# An antibody Fv against an Omegavirus minor tail protein

The starting design is an antibody Fv modelled against the minor tail protein of an unclassified Omegavirus. Nothing here has been assayed: the structures and all effects on binding are computed predictions.

Target sequence, possibly one domain of the protein: MYAKFREAVLKAEVNWLTDTIRVAAIDTDDYTVNLNTHQYLGDIPSGAIVGISVNLADKSVTNGYAKAGTATLPAVTGDEFEAVVVFQHTGSSATSRLIAYVTSDMYESVTPNGSDALVIWHPNGIFRL

Starting design: VH: QVQLVQSGAEVKKPGASVKVSCKAFGYTFINSIIHWVRQAPGQGLEWVGWIFPLNGVTNYAQKFQGRVTMTRDTSISTAYMELSRLRSDDTAVYYCARANPDLNAFDIWGQGTMVTVSS VL: DIQMTQSPSSVSASVGDRVTIACRASESIRFELNWYQQRPGKAPQLLIYAASTRHSGVPSRFSGSGSGTDFTLTINSLQPEDFATYYCQQAYSESSTFGGGTKLEIK

The predicted pose of the binder on its target:
Amino acid sequence: MYAKFREAVLKAEVNWLTDTIRVAAIDTDDYTVNLNTHQYLGDIPSGAIVGISVNLADKSVTNGYAKAGTATLPAVTGDEFEAVVVFQHTGSSATSRLIAYVTSDMYESVTPNGSDALVIWHPNGIFRL
Amino acid sequence: QVQLVQSGAEVKKPGASVKVSCKAFGYTFINSIIHWVRQAPGQGLEWVGWIFPLNGVTNYAQKFQGRVTMTRDTSISTAYMELSRLRSDDTAVYYCARANPDLNAFDIWGQGTMVTVSS
Amino acid sequence: DIQMTQSPSSVSASVGDRVTIACRASESIRFELNWYQQRPGKAPQLLIYAASTRHSGVPSRFSGSGSGTDFTLTINSLQPEDFATYYCQQAYSESSTFGGGTKLEIK
């Protein structure tokens, strides 16, 4: 998880259940994550983002885990992505907070029609505080 | 009810400045970006810029860089747009609009403020 | 900036007709395309967001479709109250942009 997100939680500036949450598919060749300093979606080079999901649905929290339904990413560009970033969507990359950098060992992805991606989370959840 | 209410019409001379206000009602002001959009008489919609009221971050259309300033006062749930060095082609109706993050669209618009710039 | 090209610039049609309005983006905006209706002397109103989702209270005769660069707004069974100007808007980039508008005139 991004350290700046943990700070935002402590300030009561985010609400997993009521905030709009989306997922960005990341080509890790083009983005070097810094969990200590990266804060907004704009800290990720636009060329590293190969897809963005619709709004996450069916959000819940259990045992400290943040959960949601399967993420749908329409028309993913490029051939593959190696990580996803969970972020608070505000309508601008300059104000959309980064939440979690999630590596492919924590989810499954499939492309049933060859262009749209589904990201299926671990049964326990997406991340744990 | 959710609404945006703007200040009244302005008549200005070339070279002056104008400041338009946009007061929010019925929702949490700091949680949604406010956009400003103008429309010259008989013309289409032109995006001017946005402000995020939580922290005051702004983004302006290139054509307005250096002439527009967007601010807010969170204590009265009000956004402002100031346009300086006015010229006759700045004559337009200026709208504020809320960007709803769930929709990623402008779901609430102010009534508009006519700004007339004439010599 | 992402350029939004809207066509036609005006259309004249009769009540009951089907009207289609096109909007083309200069680069992919994925699904981040919105449609607004503006009646004379009024502020714009949201019709369609996310390319195809009707906003609350919008009649079912309005529909949107498309993704990537090519989008359409369709009005089935045109009504007299549909006399207005229609704008597309991309919400993909930091600097939003609007199409030039389509004025719908009812014969």
């Amino acid at each position: 998880m991004y350290a700046k997100f943990r700070e935002a939680v402590l300030k009561a500036e985010v609400n997993w259940l009521t905030d709009t949450i989306r997922v960005a598919a990341i080509d890790t060749d083009d983005y070097t994550v810094n969990l200590n300093t990266h804060q907004y979606l704009g800290d990720i080079p636009s060329g590293a983002i190969v897809g963005i999901s619709v709004n996450l649905a069916d959000k819940s929290v259990t045992n400290g885990y943040a959960k949601a339904g399967t993420a749908t990413l329409p028309a993913v560009t490029g051939d593959e992505f190696e990580a996803v970033v969970v972020f608070q969507h505000t309508g601008s990359s300059a104000t959309s907070r980064l939440i979690a950098y999630v590596t492919s060992d924590m989810y499954e992805s499939v492309t049933p029609n060859g262009s749209d991606a589904l990201v299926i989370w671990h049964p326990n959840g997406i991340f744990r505080l | 009810q959710v609404q945006l209410v703007q200040s009244g019409a302005e008549v200005k001379k070339p070279g002056a400045s104008v400041k338009v206000s946009c007061k929010a009602f019925g929702y949490t002001f700091i949680n949604s970006i406010i956009h400003w959009v103008r429309q010259a008489p008989g013309q289409g919609l032109e995006w001017v810029g946005w402000i995020f009221p939580l922290n005051g971050v702004t983004n302006y259309a290139q054509k307005f860089q250096g002439r527009v300033t967007m601010t807010r006062d969170t204590s009265i749930s009000t956004a402002y747009m100031e346009l300086s060095r006015l010229r006759s082609d700045d004559t337009a109706v200026y709208y504020c609009a809320r960007a709803n993050p769930d929709l990623n669209a402008f779901d609430i618009w102010g009534q508009g403020t006519m700004v007339t710039v004439s010599s | 900036d992402i350029q939004m090209t809207q066509s036609p610039s005006s259309v004249s049609a009769s009540v009951g007709d089907r009207v289609t309005i096109a909007c083309r983006a200069s680069e992919s905006i994925r699904f981040e395309l919105n449609w607004y209706q503006q009646r004379p002397g009024k502020a714009p109103q949201l019709l369609i967001y996310a390319a195809s989702t009707r906003h609350s209270g919008v009649p079912s005769r309005f529909s949107g479709s498309g993704s990537g660069t090519d989008f359409t707004l369709t009005i089935n069974s045109l009504q007299p109250e549909d006399f207005a100007t229609y704008y597309c808007q991309q919400a993909y980039s930091e600097s939003s942009t609007f199409g030039g508008g389509t004025k719908l005139e009812i014969k």

Residues are numbered sequentially along each chain, and the binder's are marked VH or VL.

Much of the Fv sits over the target loop running from H89 to T95. VH W50, F52 and V57 gather around target T95, with W50 also reaching target S92. VH P101 rests against target T90, VH N104 hydrogen-bonds to target H89, and VL E94 to target S92 and S93. Beyond this loop, VH D102 hydrogen-bonds to target T20 and N55, VL F31 lies against target V54 and P74, and VL E32 forms a salt bridge with target R22.

Each round makes one edit to the incumbent, the best design so far.

## CDR-L1 and CDR-H3

Round 1. If the VL F31V variant were built, would it beat the incumbent at binding the target?

Result: Probably not; it is predicted to fall short. In CDR-L1, the phenylalanine ring covers a nonpolar patch formed by target V54 and P74. Valine is also nonpolar but much shorter, and may be unable to span it. The variant cannot be placed reliably on the target, so this is an inference. VL F31 stays.

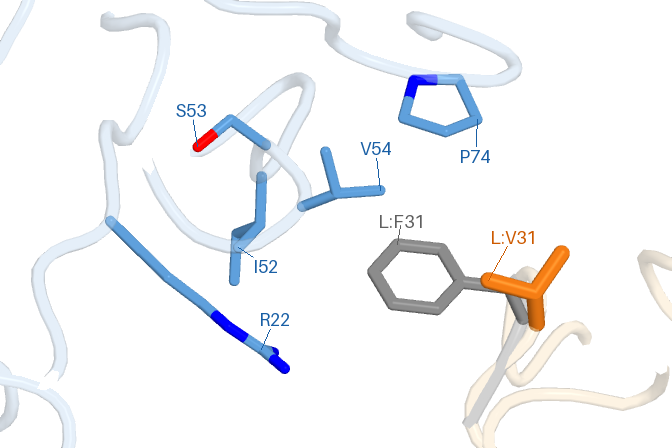
VL F31V, laid onto the incumbent's pose near target V54 and P74, with the old side chain gray, the new one orange and target residues blue. Each close-up shows one of several predicted models, with close polar atoms joined by dashes; the description keeps to bonds found in a majority of the models.

Round 2. Could VL R30T boost binding to the target?

Result: No, it is predicted to reduce binding sharply. This CDR-L1 arginine only grazes target I49 through I52, A75 and T77, yet with threonine no dependable binding position emerges. Such light contacts do not explain so large a loss, though arginine's reach or charge may matter. The edit is dropped.

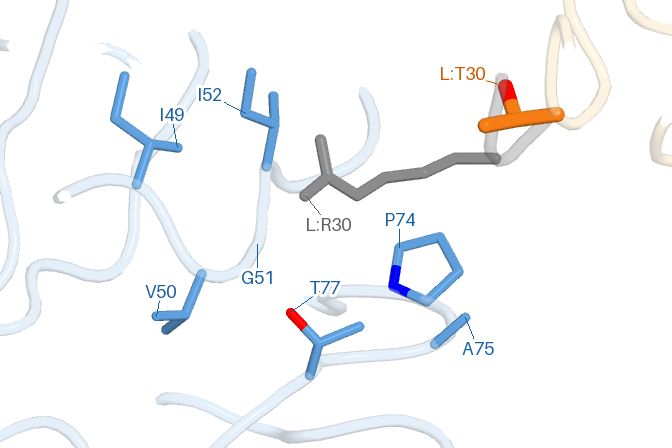
VL R30T beside target I49 through I52, A75 and T77.

Round 3. How would VL F31S affect complex formation?

Result: Complex formation is predicted to be disfavoured. A small polar side chain replaces the ring lying against target V54 and P74, and the Fv's placement becomes uncertain. Like valine, serine probably offers this patch too little nonpolar surface. The incumbent stands.

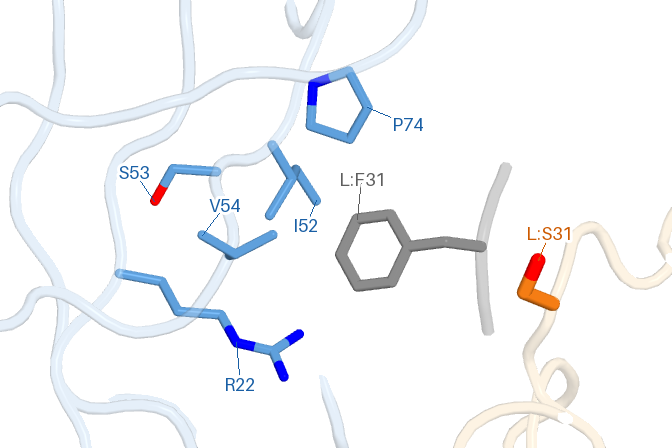
VL F31S with target I52, V54 and P74.

Round 4. Gain, loss or no change from VH P101E?

Result: A large predicted loss. Proline sits against target T90 and restricts the backbone of CDR-H3, while the glutamate variant has no trustworthy pose. A flexible, charged residue may both spoil that contact and loosen the loop that presents VH D102 and N104. Proline is retained.

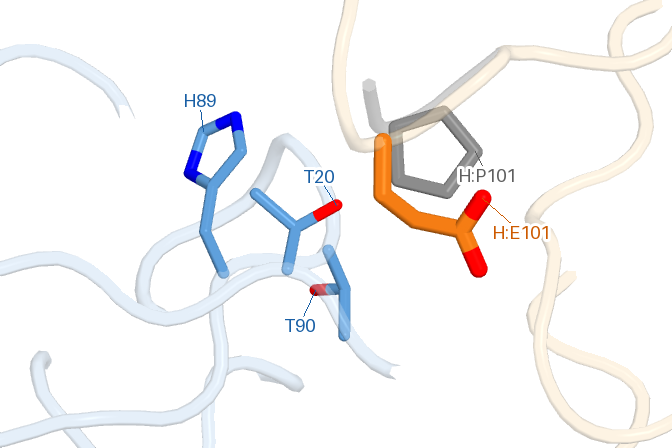
VH P101E near target T20, H89 and T90.

Round 5. How does the VL F31M variant compare with the incumbent in affinity?

Result: Its predicted affinity matches the incumbent's closely. Methionine gives up the ring's contacts with target V54 and P74, finds no lasting partner, and the Fv shifts. The salt bridge from VL E32 to target R22 goes, as does the packing of VL E94 against target S93. In exchange, VH F52 meets target T90, VH P101 meets target T20, and VH N55 hydrogen-bonds to target Y40. The tie probably reflects this compensation, and the edit is not kept.

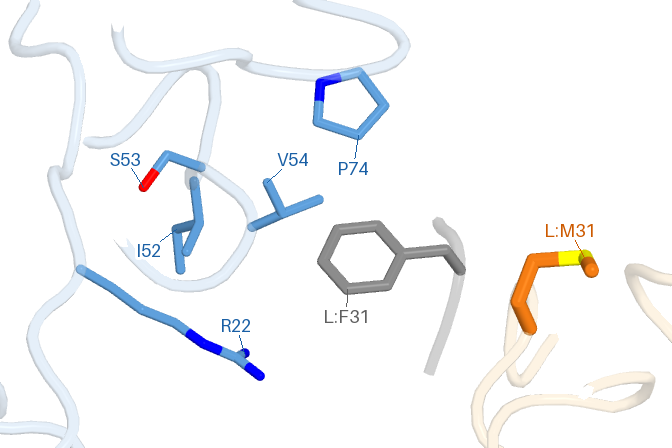
VL F31M with target R22, V54 and P74.

## The heavy chain: CDR-H1 and CDR-H3

Round 6. What would you expect VH I33Y to do to the strength of binding, if anything?

Result: It is expected to weaken it greatly. This CDR-H1 isoleucine brushes target T90, S92 and T95, and the tyrosine variant cannot be positioned with confidence. There may be too little room for a rigid aromatic ring so close to the target loop. Isoleucine stays.

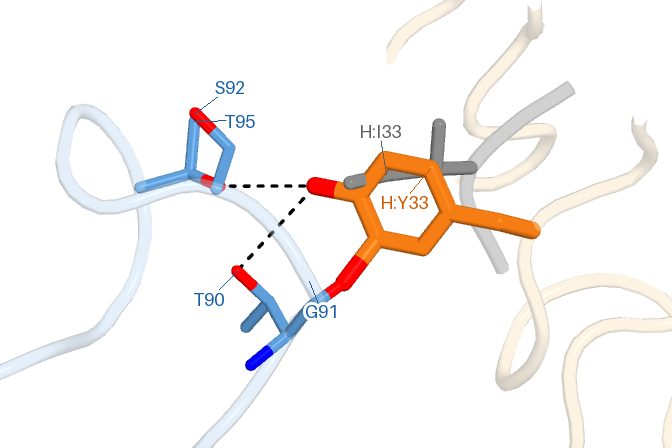
VH I33Y facing target T90, G91, S92 and T95.

Round 7. Would a VH N104H variant bind the target better than the incumbent?

Result: Probably not; it is predicted to fall far short. The asparagine in CDR-H3 hydrogen-bonds to target H89, whereas histidine leaves the binding mode unresolved. Histidine can form hydrogen bonds too, but its ring is bulkier and places its polar atoms differently, which plausibly upsets the fit. The edit is set aside.

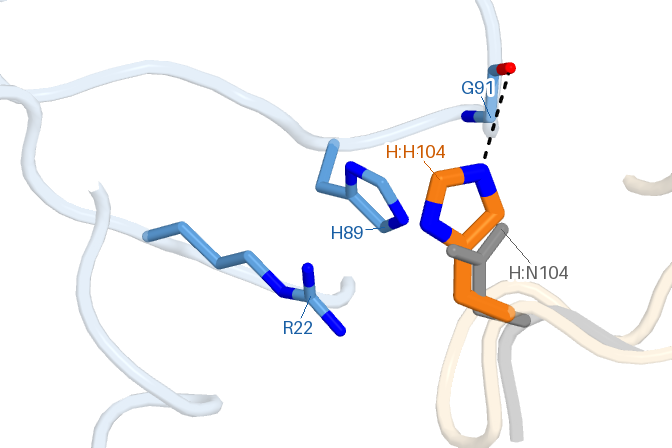
VH N104H near target R22, H89 and G91.

Round 8. Could VH N31K boost binding?

Result: Yes, it is predicted to boost binding greatly. The asparagine in CDR-H1 has no steady partner, but lysine forms a salt bridge with target D19. Its length and positive charge probably let it use an acidic group that asparagine leaves unengaged. VH F52 also gains contact with target T90. This variant becomes the incumbent.

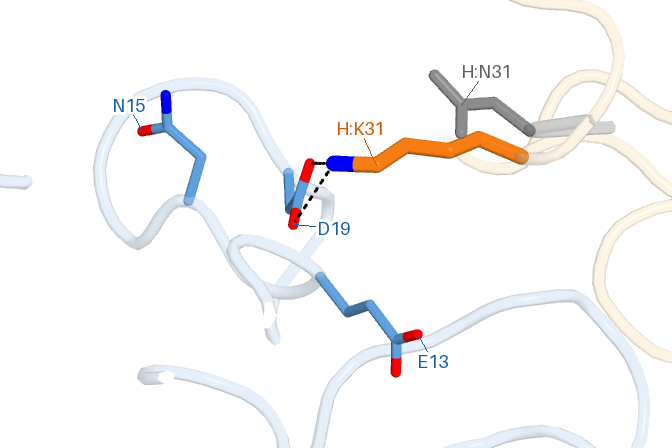
VH N31K with target E13, N15 and D19.

## CDR-L3 and the target's serine pair

Round 9. What does VL E94S do to complex formation?

Result: It is predicted to leave complex formation about the same. Glutamate packs against target S92 and S93, hydrogen-bonds to both, and also bonds to the S93 backbone. Serine keeps only the side-chain hydrogen bonds. The tie suggests that glutamate's extra contacts bring little net benefit, perhaps because a long, flexible side chain is costly to hold still. The incumbent is unchanged.

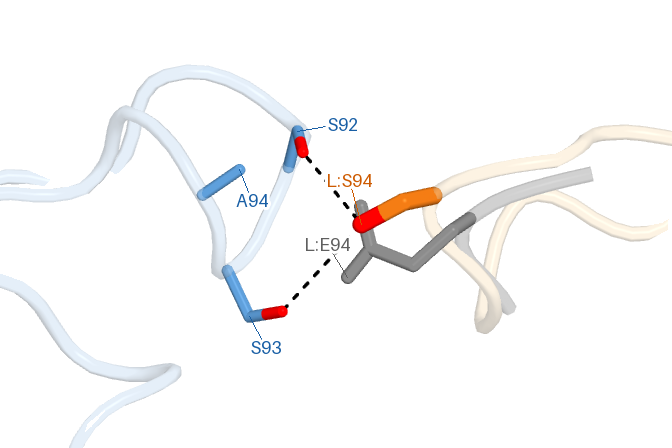
VL E94S beside target S92, S93 and A94.

Round 10. Gain, loss or no change from VL E94D?

Result: A predicted gain. Aspartate keeps all of glutamate's contacts with target S92 and S93, including the backbone hydrogen bond. Being one methylene shorter, it may make them with less loss of freedom, or let the Fv settle closer. VL R30 also gains a hydrogen bond to the backbone of target I49, which may contribute. VL D94 is carried forward alongside VH K31.

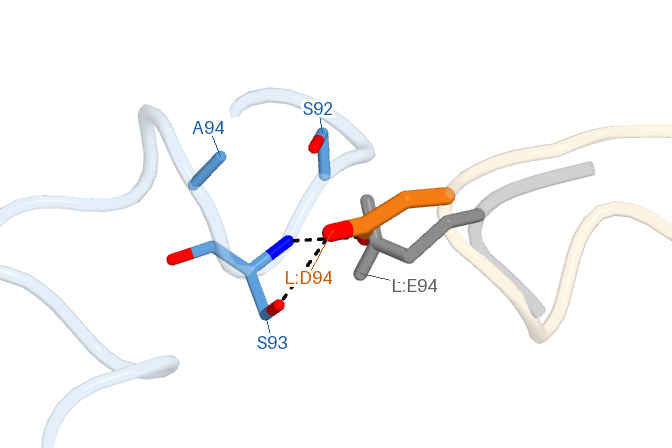
VL E94D beside target S92, S93 and A94.

## Across the heavy-chain loops

Round 11. How does the affinity of the VH F52Y variant compare with the incumbent's?

Result: The two are predicted to match closely. Either ring, projecting from CDR-H2, lies against target T90 and T95, whose methyl groups offer a small nonpolar surface. Tyrosine's hydroxyl adds no new contact, so the shared ring appears to do the work. Phenylalanine remains.

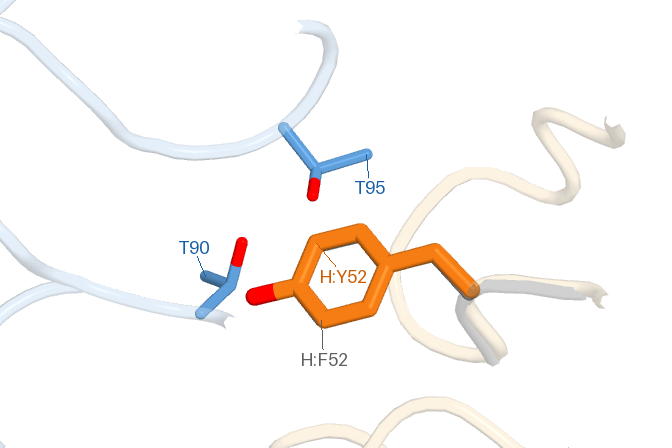
VH F52Y with target T90 and T95.

Round 12. What, if anything, should VH K31V do to binding strength?

Result: It is expected to weaken it. In the incumbent, lysine lies along target D19, forms the salt bridge with it and hydrogen-bonds to the backbone of target E13. Short, uncharged valine makes no persistent contact. Together with the asparagine comparison, this suggests that the position rewards reach and positive charge. Lysine is kept.

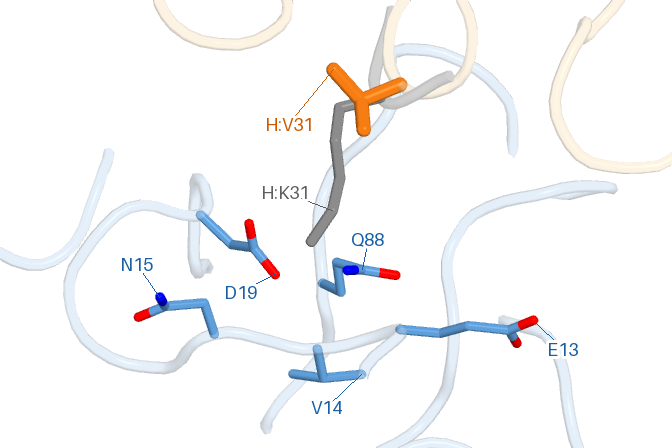
VH K31V near target E13, N15 and D19.

Round 13. If built, would the VH F52Q variant beat the incumbent?

Result: Probably not; its predicted binding falls short. Glutamine still touches target T95 but loses target T90. Nearby, VH I33 loses the packing it has by now with target T90, and VH W50 parts from target T95. VL F31 gains target I52, and VH D102 trades a backbone hydrogen bond with target N55 for a side-chain one. A broad ring seems to support the cluster around the threonines better than a flexible amide does. The edit is dropped.

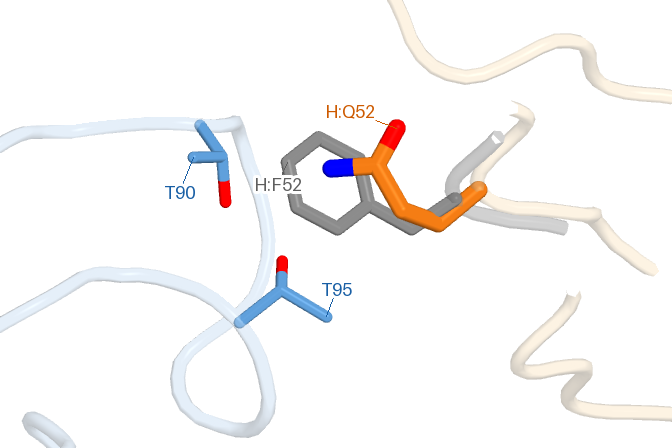
VH F52Q with target T90 and T95.

Round 14. Could VH A99L strengthen the hold on the target?

Result: Yes, binding is predicted to improve. Alanine, near the base of CDR-H3, has no stable contact, while leucine reaches target G91. Glycine has no side chain, so a larger nonpolar group can plausibly fill the space against its backbone. VH I33 also meets target G91, VL F31 gains target I52, and VH D102 makes the same hydrogen-bond trade at target N55. Those last two changes also accompany the weaker VH F52Q, so the packing at target G91 is the likelier cause. VH L99 joins the incumbent.

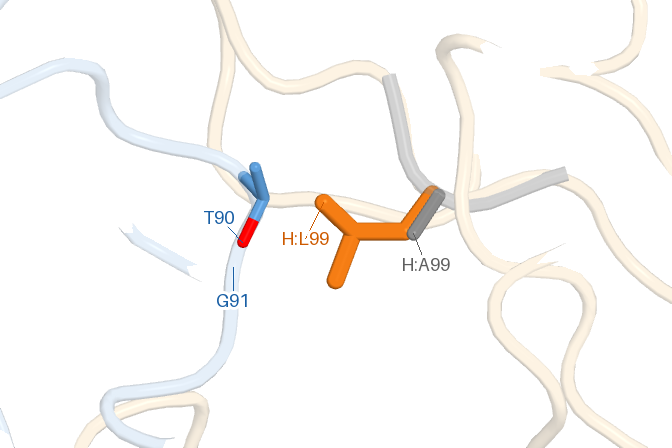
VH A99L facing target T90 and G91.

## Around the target's T90–T95 stretch

Round 15. How would VL D94Y affect complex formation?

Result: Complex formation is predicted to be strongly disfavoured. Tyrosine leans on target S92 but makes none of aspartate's hydrogen bonds to the serine pair. VH P101 also loses target T90, VL F31 loses target I52, and VH D102 returns to a backbone hydrogen bond with target N55. The bulky ring probably suits this small polar site poorly and disturbs the seating of other loops. Aspartate stays.

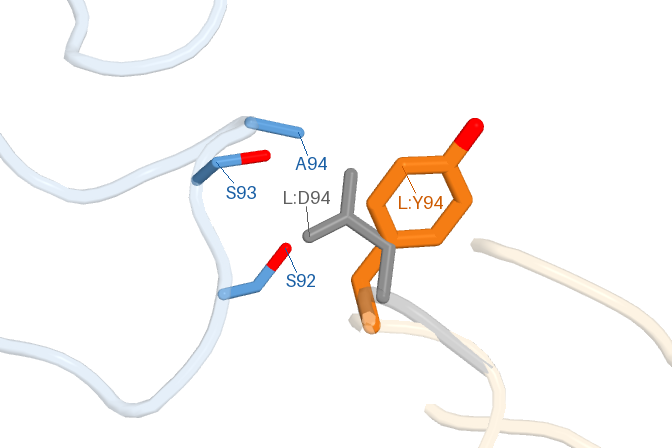
VL D94Y beside target S92, S93 and A94.

Round 16. Gain, loss or no change from VH I33S?

Result: No appreciable change is predicted. Isoleucine now rests against target T90 and G91, whereas serine only skims T90. That packing appears dispensable in this incumbent. Given the earlier result with tyrosine, avoiding excess bulk seems to matter more here than supplying nonpolar surface. The edit is not adopted.

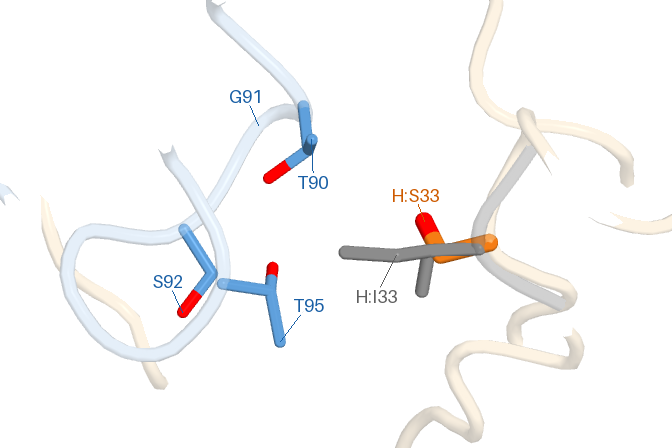
VH I33S facing target T90, G91, S92 and T95.

Round 17. How does the VL D94T variant compare with the incumbent in affinity?

Result: It is predicted to fall short. Like serine, threonine hydrogen-bonds to target S92 and S93 but lacks aspartate's packing and its bond to the S93 backbone. Elsewhere, VH W50 gains target A94, VL F31 loses target I52, and VH D102 reverts to a backbone hydrogen bond with target N55. A hydroxyl apparently replaces only part of what a short carboxylate provides. The incumbent stands.

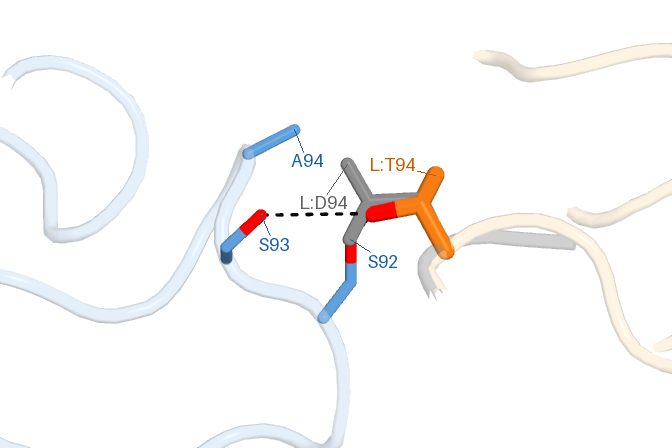
VL D94T beside target S92, S93 and A94.

## The whole interface

The best design overall carries VH N31K, VH A99L and VL E94D. It is predicted to bind far better than the starting design, and its interface is modelled with confidence.

Final design: VH: QVQLVQSGAEVKKPGASVKVSCKAFGYTFIKSIIHWVRQAPGQGLEWVGWIFPLNGVTNYAQKFQGRVTMTRDTSISTAYMELSRLRSDDTAVYYCARLNPDLNAFDIWGQGTMVTVSS VL: DIQMTQSPSSVSASVGDRVTIACRASESIRFELNWYQQRPGKAPQLLIYAASTRHSGVPSRFSGSGSGTDFTLTINSLQPEDFATYYCQQAYSDSSTFGGGTKLEIK

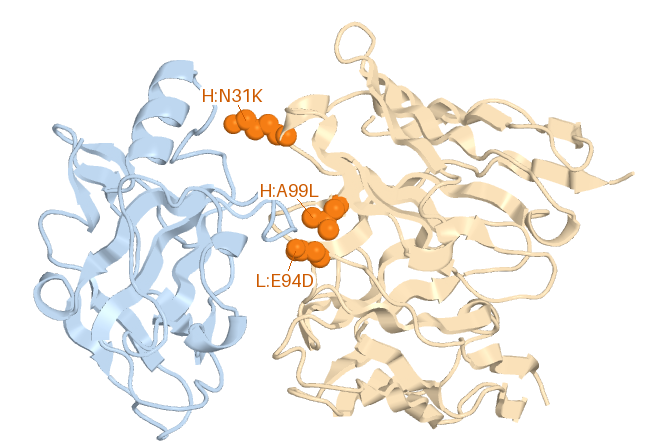
The final complex, with the target pale blue, the binder pale orange and the side chains changed by VH N31K, VH A99L and VL E94D as orange spheres.

The predictions favour a binder that fits closely around the target's H89–T95 loop. They prefer an aromatic ring at VH 52 against target T90 and T95, leucine over alanine at VH 99 against target G91, and a short carboxylate at VL 94 for target S92 and S93. VH P101 and N104 are worth preserving, although each is compared with only one alternative.

Outside that loop, they favour a long, positive side chain at VH 31 for target D19, and arginine at VL 30 by the backbone of target I49 and V50. Phenylalanine suits VL 31, against target I52, V54 and P74; methionine ties with it in a shifted pose. VH W50, V57 and D102 and VL E32 also form part of the interface, but their preferences are untested.

The predictions argue against tyrosine's bulk at VH 33 or VL 94, short side chains at VH 31, VL 30 or VL 31, and a flexible amide in place of the ring at VH 52.